Interviewer: The target is a restriction endonuclease type IV Mrr domain-containing protein from Gammaproteobacteria: MVLVEVKKTPAKTGLNTVEDFQEKVEAYRRLFPEKTILPAVLSLGGFTKEAKPFCDAQGIAIAEQIEHY

The starting nanobody, numbered sequentially along its chain, is: QVQLVESGGSLVQPGGSLRLSCAASGRGFSDYYMGWFRQAPGKEREFVAAILLSSGSTNYADSAKGRFTLSRDNTKNTVYLQMNSLKPDDTAVYYCAARVASRPRTNPFLFPYWGQGTQVTVSS

A model of the two together, with the target as the first chain:
């Protein structure tokens, strides 16, 4: 199961936001212990210097630019 | 990337004392919360104490208040957990953990960096 959070703000996605997302991921893992959860965060404005290493260490996939319609 | 190495776990009698150490490397320029979690057999990992390295501000779980003291030595990038008045219920594997400082949160899954654990056993 892929769990995706999308941030459409122009500001960089910071540490607090990816920590909040990690809490949601862990809540889903507790509710669905038999499923593999693949977390990802997509941020139009990119990521701060603190948020990227957090995501890397926690196995959260990140992307900075999203195609718009 | 932060590497954490714990030491000091041992067998101790009830009412005894023990001091745990955790040395950090690879920290860079970021400020960190560093601290301790523990896991007893059949239980979930639980928060014990954490210290903000920049200020020395501490946060203790209710089970640790009054008995455990967390301190830091920023020149050695090391934190110490002094555990006094130990009880059999304190028996657990104690883990050092670290996260980049942000809102003071103690959920273990918010800590990306962990040591290998050190066993503390409180028994007659």
């Amino acid at each position: 199961m892929v769990l995706v959070e999308v941030k459409k703000t122009p500001a960089k996605t910071g540490l607090n936001t990816v920590e909040d997302f990690q809490e949601k991921v862990e809540a889903y893992r507790r509710l669905f212990p038999e499923k593999t959860i693949l977390p990802a965060v997509l941020s139009l404005g990119g990521f701060t210097k603190e948020a990227k290493p957090f995501c890397d260490a926690q196995g959260i996939a990140i992307a900075e630019q999203i195609e718009h319609y | 990337q932060v590497q954490l190495v714990e030491s000091g776990g041992s067998l101790v009698q009830p009412g005894g004392s023990l001091r745990l150490s955790c040395a950090a490397s690879g920290r860079g320029f970021s400020d960190y919360y560093m601290g301790w979690f523990r896991q007893a057999p059949g239980k979930e990992r639980e928060f014990v104490a954490a210290i903000l390295l920049s200020s020395g501000s501490t946060n203790y779980a209710d089970s640790a208040k009054g008995r455990f003291t967390l301190s830091r030595d920023n020149t050695k990038n090391t934190v110490y957990l002094q555990m006094n008045s130990l009880k059999p219920d304190d028996t657990a594997v104690y883990y050092c953990a670290a996260r980049v400082a942000s809102r003071p949160r103690t959920n273990p899954f918010l800590f990306p960096y962990w040591g290998q654990g050190t066993q503390v056993t409180v028994s007659s």

Designer: All structures and binding outcomes here are computer predictions, not measurements.

Interviewer: Does S102->D + P112->V in the binder impair binding?

Designer: Yes, predicted binding is impaired. Originally, S102 touches target L15 and hydrogen-bonds to E19, while P112 rests against target F54 and Q58. The mutant cannot be placed reliably. Aspartate may repel E19, but neither swap is tested alone.

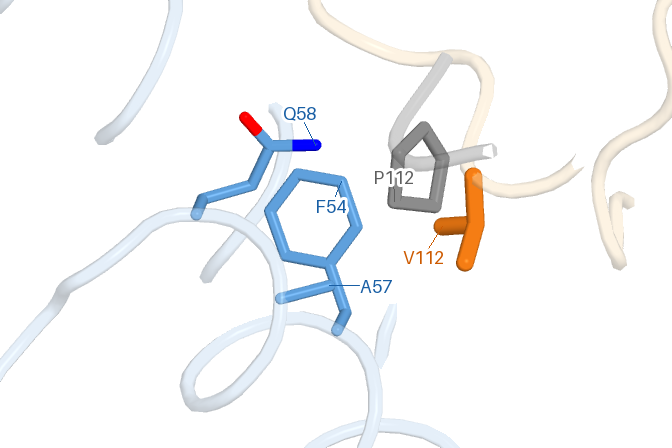
P112->V beside target F54, A57 and Q58, with the old side chain gray, the new one orange and target residues blue. In every panel, a dashed line is a polar contact in that particular model; some don't hold up in repeat predictions, and the text doesn't count them.

Interviewer: Would R99->K make binding worse or better?

Designer: Better, as modelled, so it becomes the incumbent, the design to beat. Both side chains form a salt bridge from the CDR3 loop to target E19. Binder R105 gains hydrogen bonds to target N16, although packing against target E50 and F54 loosens. The slimmer lysine may let the loop settle differently.

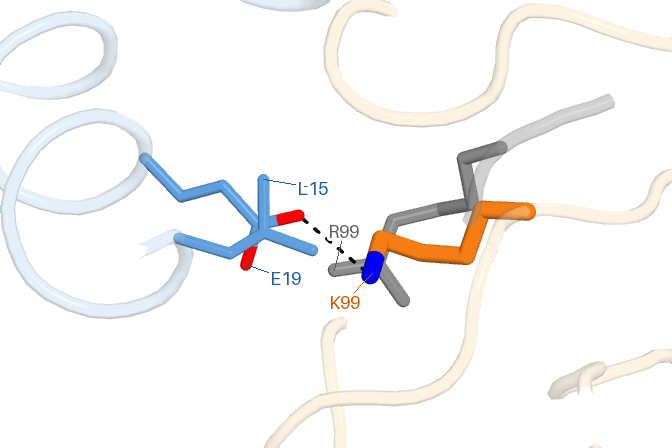
R99->K beside target L15 and E19.

Interviewer: Comment on whether L53->W + A101->V favours binding.

Designer: It disfavours predicted binding. Before and after, position 53 in CDR2 has no lasting target contact, and 101 only grazes target L15. Binder R105 and N107 lose hydrogen bonds to target N16 and E23, respectively, so the added bulk may act indirectly.

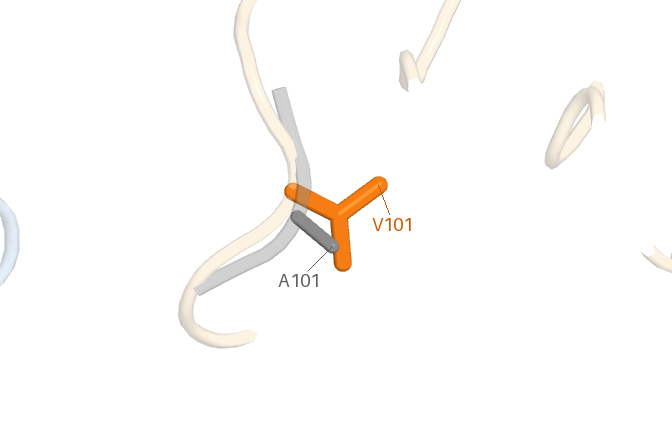
A101->V, with no target residue near enough to draw.

Interviewer: Is R105->K predicted to improve on the incumbent?

Designer: No, it is a step backward. Arginine hydrogen-bonds to target N16 and forms salt bridges with E19, D20 and E23, whereas lysine keeps only E23. Its amine probably cannot span this acidic helix surface as arginine's broad guanidinium group does.

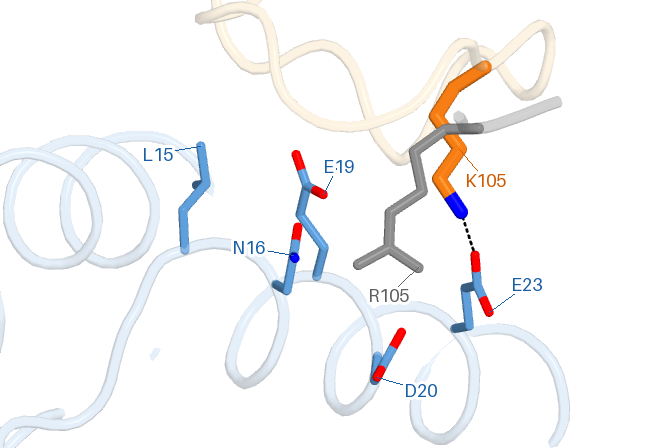
R105->K beside target N16, E19, D20 and E23.

Interviewer: Does K99->V impair binding?

Designer: Yes, severely, according to the prediction. Lysine pairs with target E19, and the mutant has no dependable binding pose. Valine is short and uncharged, so losing that salt bridge is a likely cause.

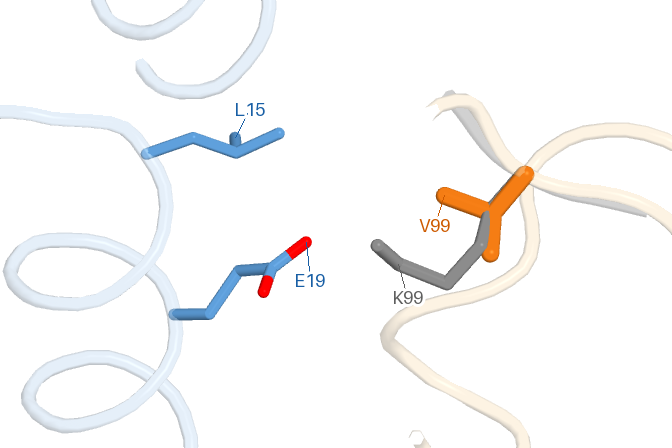
K99->V laid onto the earlier design's pose, beside target L15 and E19.

Interviewer: Would K99->Y make binding worse or better?

Designer: Far worse in the model, again without a trustworthy pose. Tyrosine offers length and a hydroxyl but no positive charge, which suggests that charge is what target E19 requires.

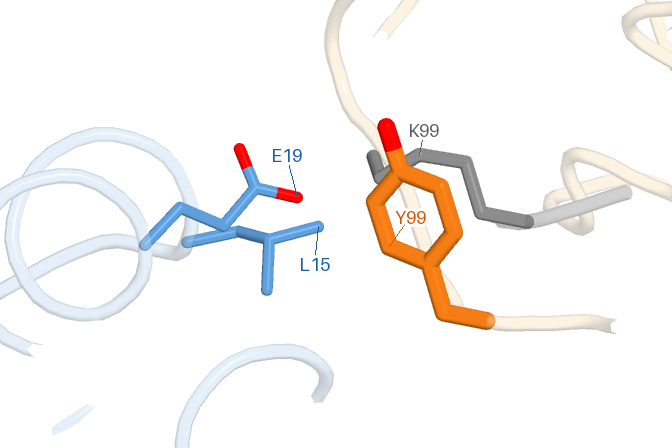
K99->Y beside target L15 and E19.

Interviewer: Does F109->Y favour or disfavour binding?

Designer: It disfavours computed binding. Phenylalanine lies against target Q22, E23 and E26. Tyrosine keeps the E26 contact and the backbone hydrogen bond to target Q58 but loses the rest, perhaps because accommodating the hydroxyl shifts the ring.

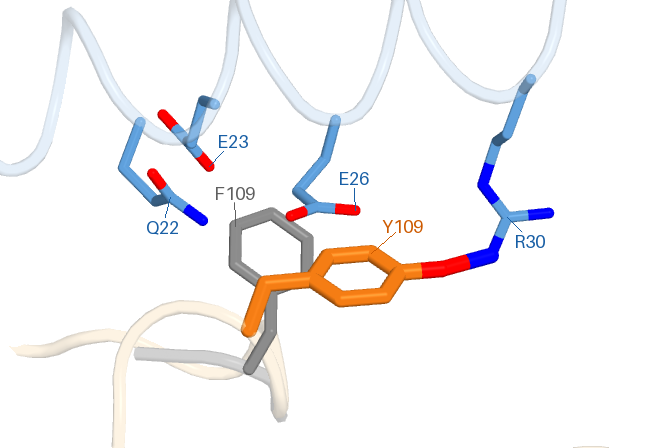
F109->Y beside target Q22, E23, E26 and R30.

Interviewer: Is V100->S predicted to be an improvement?

Designer: No, it is roughly equal, so valine stays. Valine sits against target L15, while serine only brushes L15 and E50. This hydrophobic contact appears to contribute little.

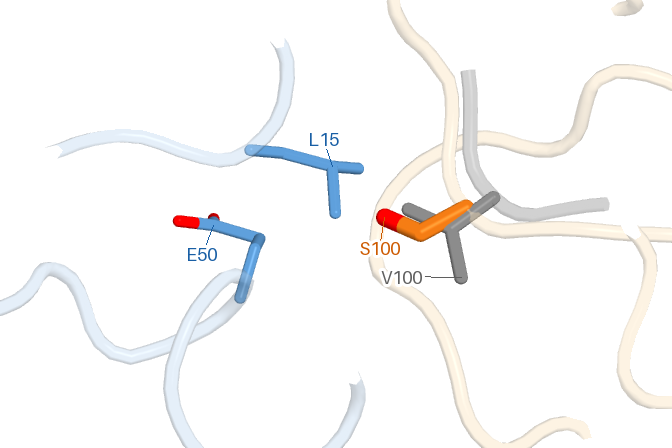
V100->S beside target L15 and E50.

Interviewer: Does R103->D impair binding?

Designer: Yes, predicted binding is greatly impaired. Arginine forms a salt bridge with target D20 and leans on N16, to which its backbone also hydrogen-bonds. No convincing complex emerges for the mutant, plausibly because aspartate turns attraction to D20 into repulsion.

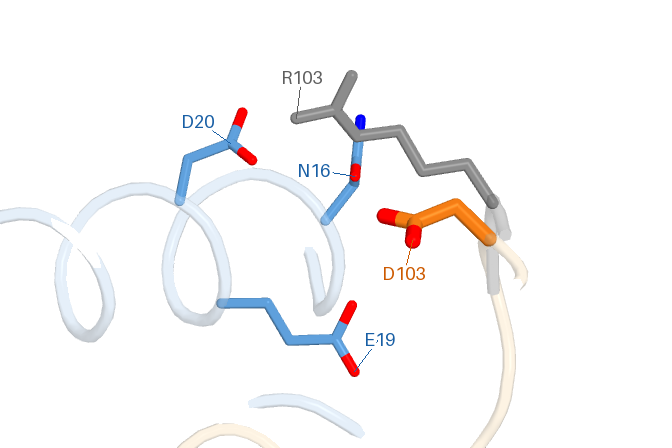
R103->D beside target N16, E19 and D20.

Interviewer: Would F109->M + L110->E make binding worse or better?

Designer: Far worse, as modelled, with no reliable placement. In the incumbent, F109 covers target Q22, E23 and E26, and L110 nestles among target E19, Q22, E23 and F54. Burying glutamate beside those acids is probably costly, though losing the ring may also matter.

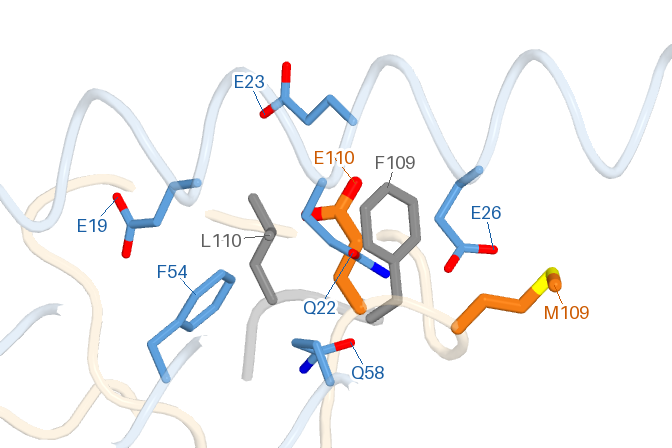
F109->M + L110->E beside target E19, Q22, E23, E26 and F54.

Interviewer: Comment on whether S102->G + L110->R favours binding.

Designer: It strongly disfavours predicted binding and leaves the pose uncertain. Glycine lacks the hydroxyl that serine offers target E19, and arginine may fit poorly in leucine's space despite the nearby acids. Either swap could be responsible.

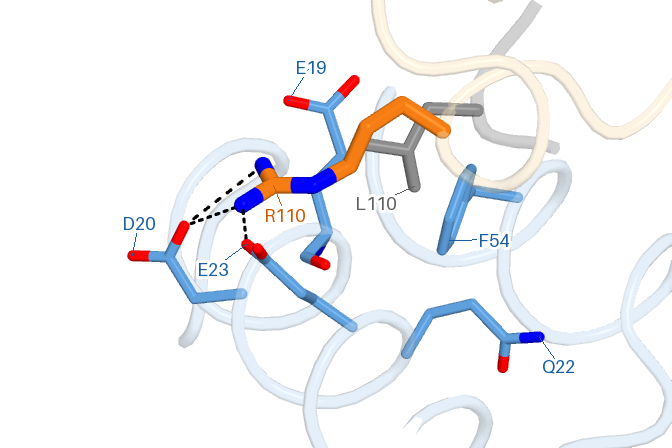
L110->R beside target E19, D20, Q22, E23 and F54.

Interviewer: Is R103->N expected to improve on the incumbent?

Designer: No, it is a large step backward. The backbone hydrogen bond to target N16 survives, but the packing there and the D20 salt bridge disappear. Binder R105 also loses its hold on N16. Even a neutral replacement suffers, which suggests that arginine's own contacts matter.

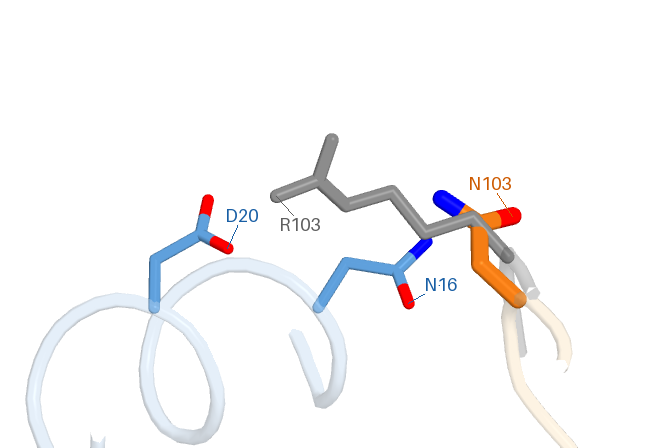
R103->N beside target N16 and D20.

Interviewer: Does F109->L impair binding?

Designer: Yes, modelled binding is impaired. Leucine still meets target Q22 and E26 and keeps the backbone bond to Q58, but no longer reaches E23. That reduced coverage may explain the decline.

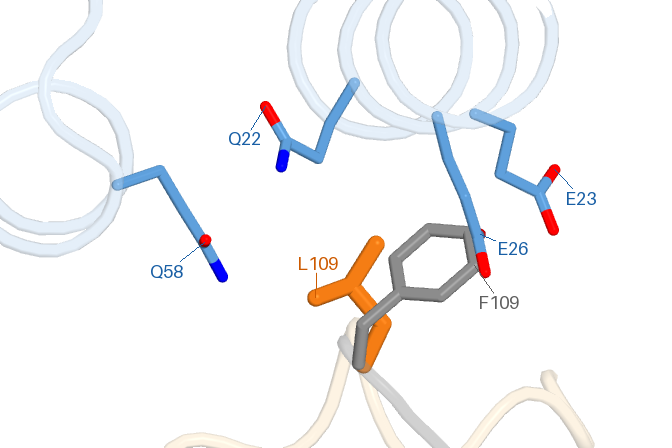
F109->L beside target Q22, E23, E26 and Q58.

Interviewer: Would N107->Q make binding worse or better?

Designer: Worse, by prediction. Asparagine hydrogen-bonds to target E23, which glutamine merely skims, and binder R105 loses its bonds to target N16. The extra methylene probably moves the amide out of position.

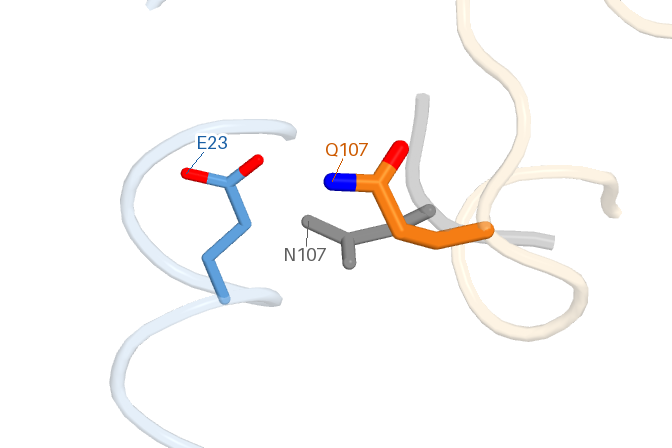
N107->Q beside target E23.

Interviewer: Does P112->L favour or disfavour binding?

Designer: It favours predicted binding and joins K99 in the new incumbent. Proline has had no steady target contact since R99->K, whereas leucine reaches target F54, A57 and Q58. Its longer nonpolar side chain seems to suit this largely hydrophobic helix patch.

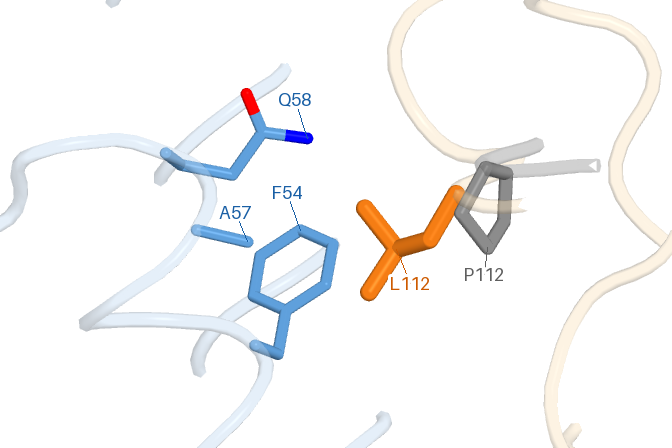
P112->L beside target F54, A57 and Q58.

Interviewer: Is Y33->A predicted to be an improvement?

Designer: No, it is a large step backward. Neither residue at this CDR1 position makes lasting contact with the target, so the contacts do not explain it. Tyrosine might support the shape of CDR3.

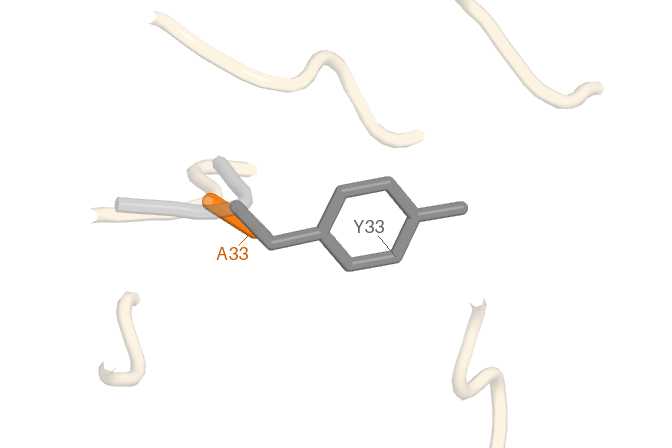
Y33->A, with no target residue near enough to draw.

Interviewer: Does N107->R + F109->I impair binding?

Designer: No, it improves predicted binding, and both swaps are kept. Position 107 trades its hydrogen bond to target E23 for packing there and a salt bridge with E26, although it approaches the target's like-charged R30. Isoleucine retains target Q22, E26 and the backbone bond to Q58 but gives up E23. Binder V100 also regains target E50. Arginine may compensate for the missing ring, but neither swap can be credited alone.

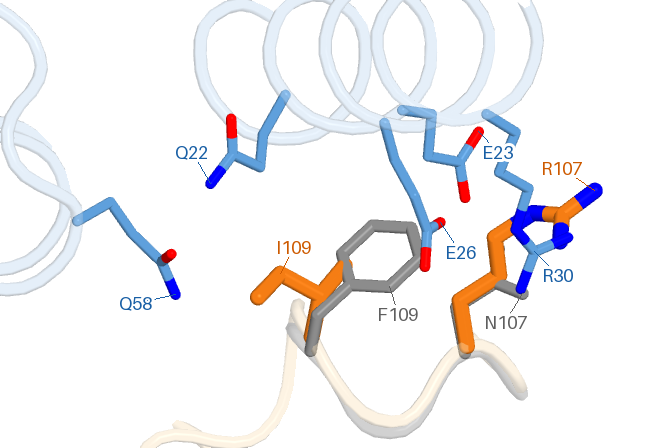
N107->R + F109->I beside target Q22, E23, E26, R30 and Q58.

Interviewer: Which design is best overall?

Designer: The one carrying R99->K + N107->R + F109->I + P112->L, predicted to bind far better than the start, with a confidently modelled interface: QVQLVESGGSLVQPGGSLRLSCAASGRGFSDYYMGWFRQAPGKEREFVAAILLSSGSTNYADSAKGRFTLSRDNTKNTVYLQMNSLKPDDTAVYYCAAKVASRPRTRPILFLYWGQGTQVTVSS

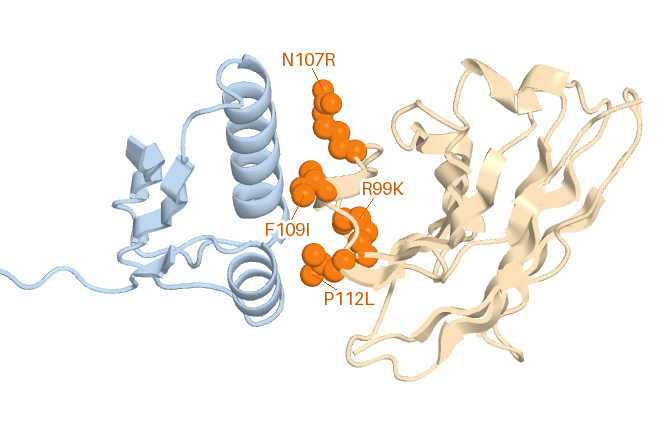
The whole final complex, with the target pale blue, the binder pale orange and side chains that differ from the start as orange spheres.

Interviewer: What does this target want from a binder?

Designer: The predictions favour a positively charged CDR3 facing the target's acidic E19, D20, E23 and E26. The kind of charge matters: lysine at binder position 99, and arginine at 103 and 105. Arginine at 107 is favoured together with isoleucine at 109.

They also favour nonpolar packing, with binder L110 tucked against the acidic helix and target F54, and binder L112 on target F54, A57 and Q58. Binder S102 keeps its hydrogen bond to target E19, while position 100 tolerates serine. Outside CDR3, binder F29 meets target K49 and E50, and binder E44 pairs with target R30, though their importance is untested.

The predictions argue against removing the charge at 99 or 103, shortening R105, putting glutamine at 107 or trimming Y33 to alanine. Tyrosine or leucine as a lone swap at 109 also loses ground, as does every mutant that adds an acid facing the acidic helix.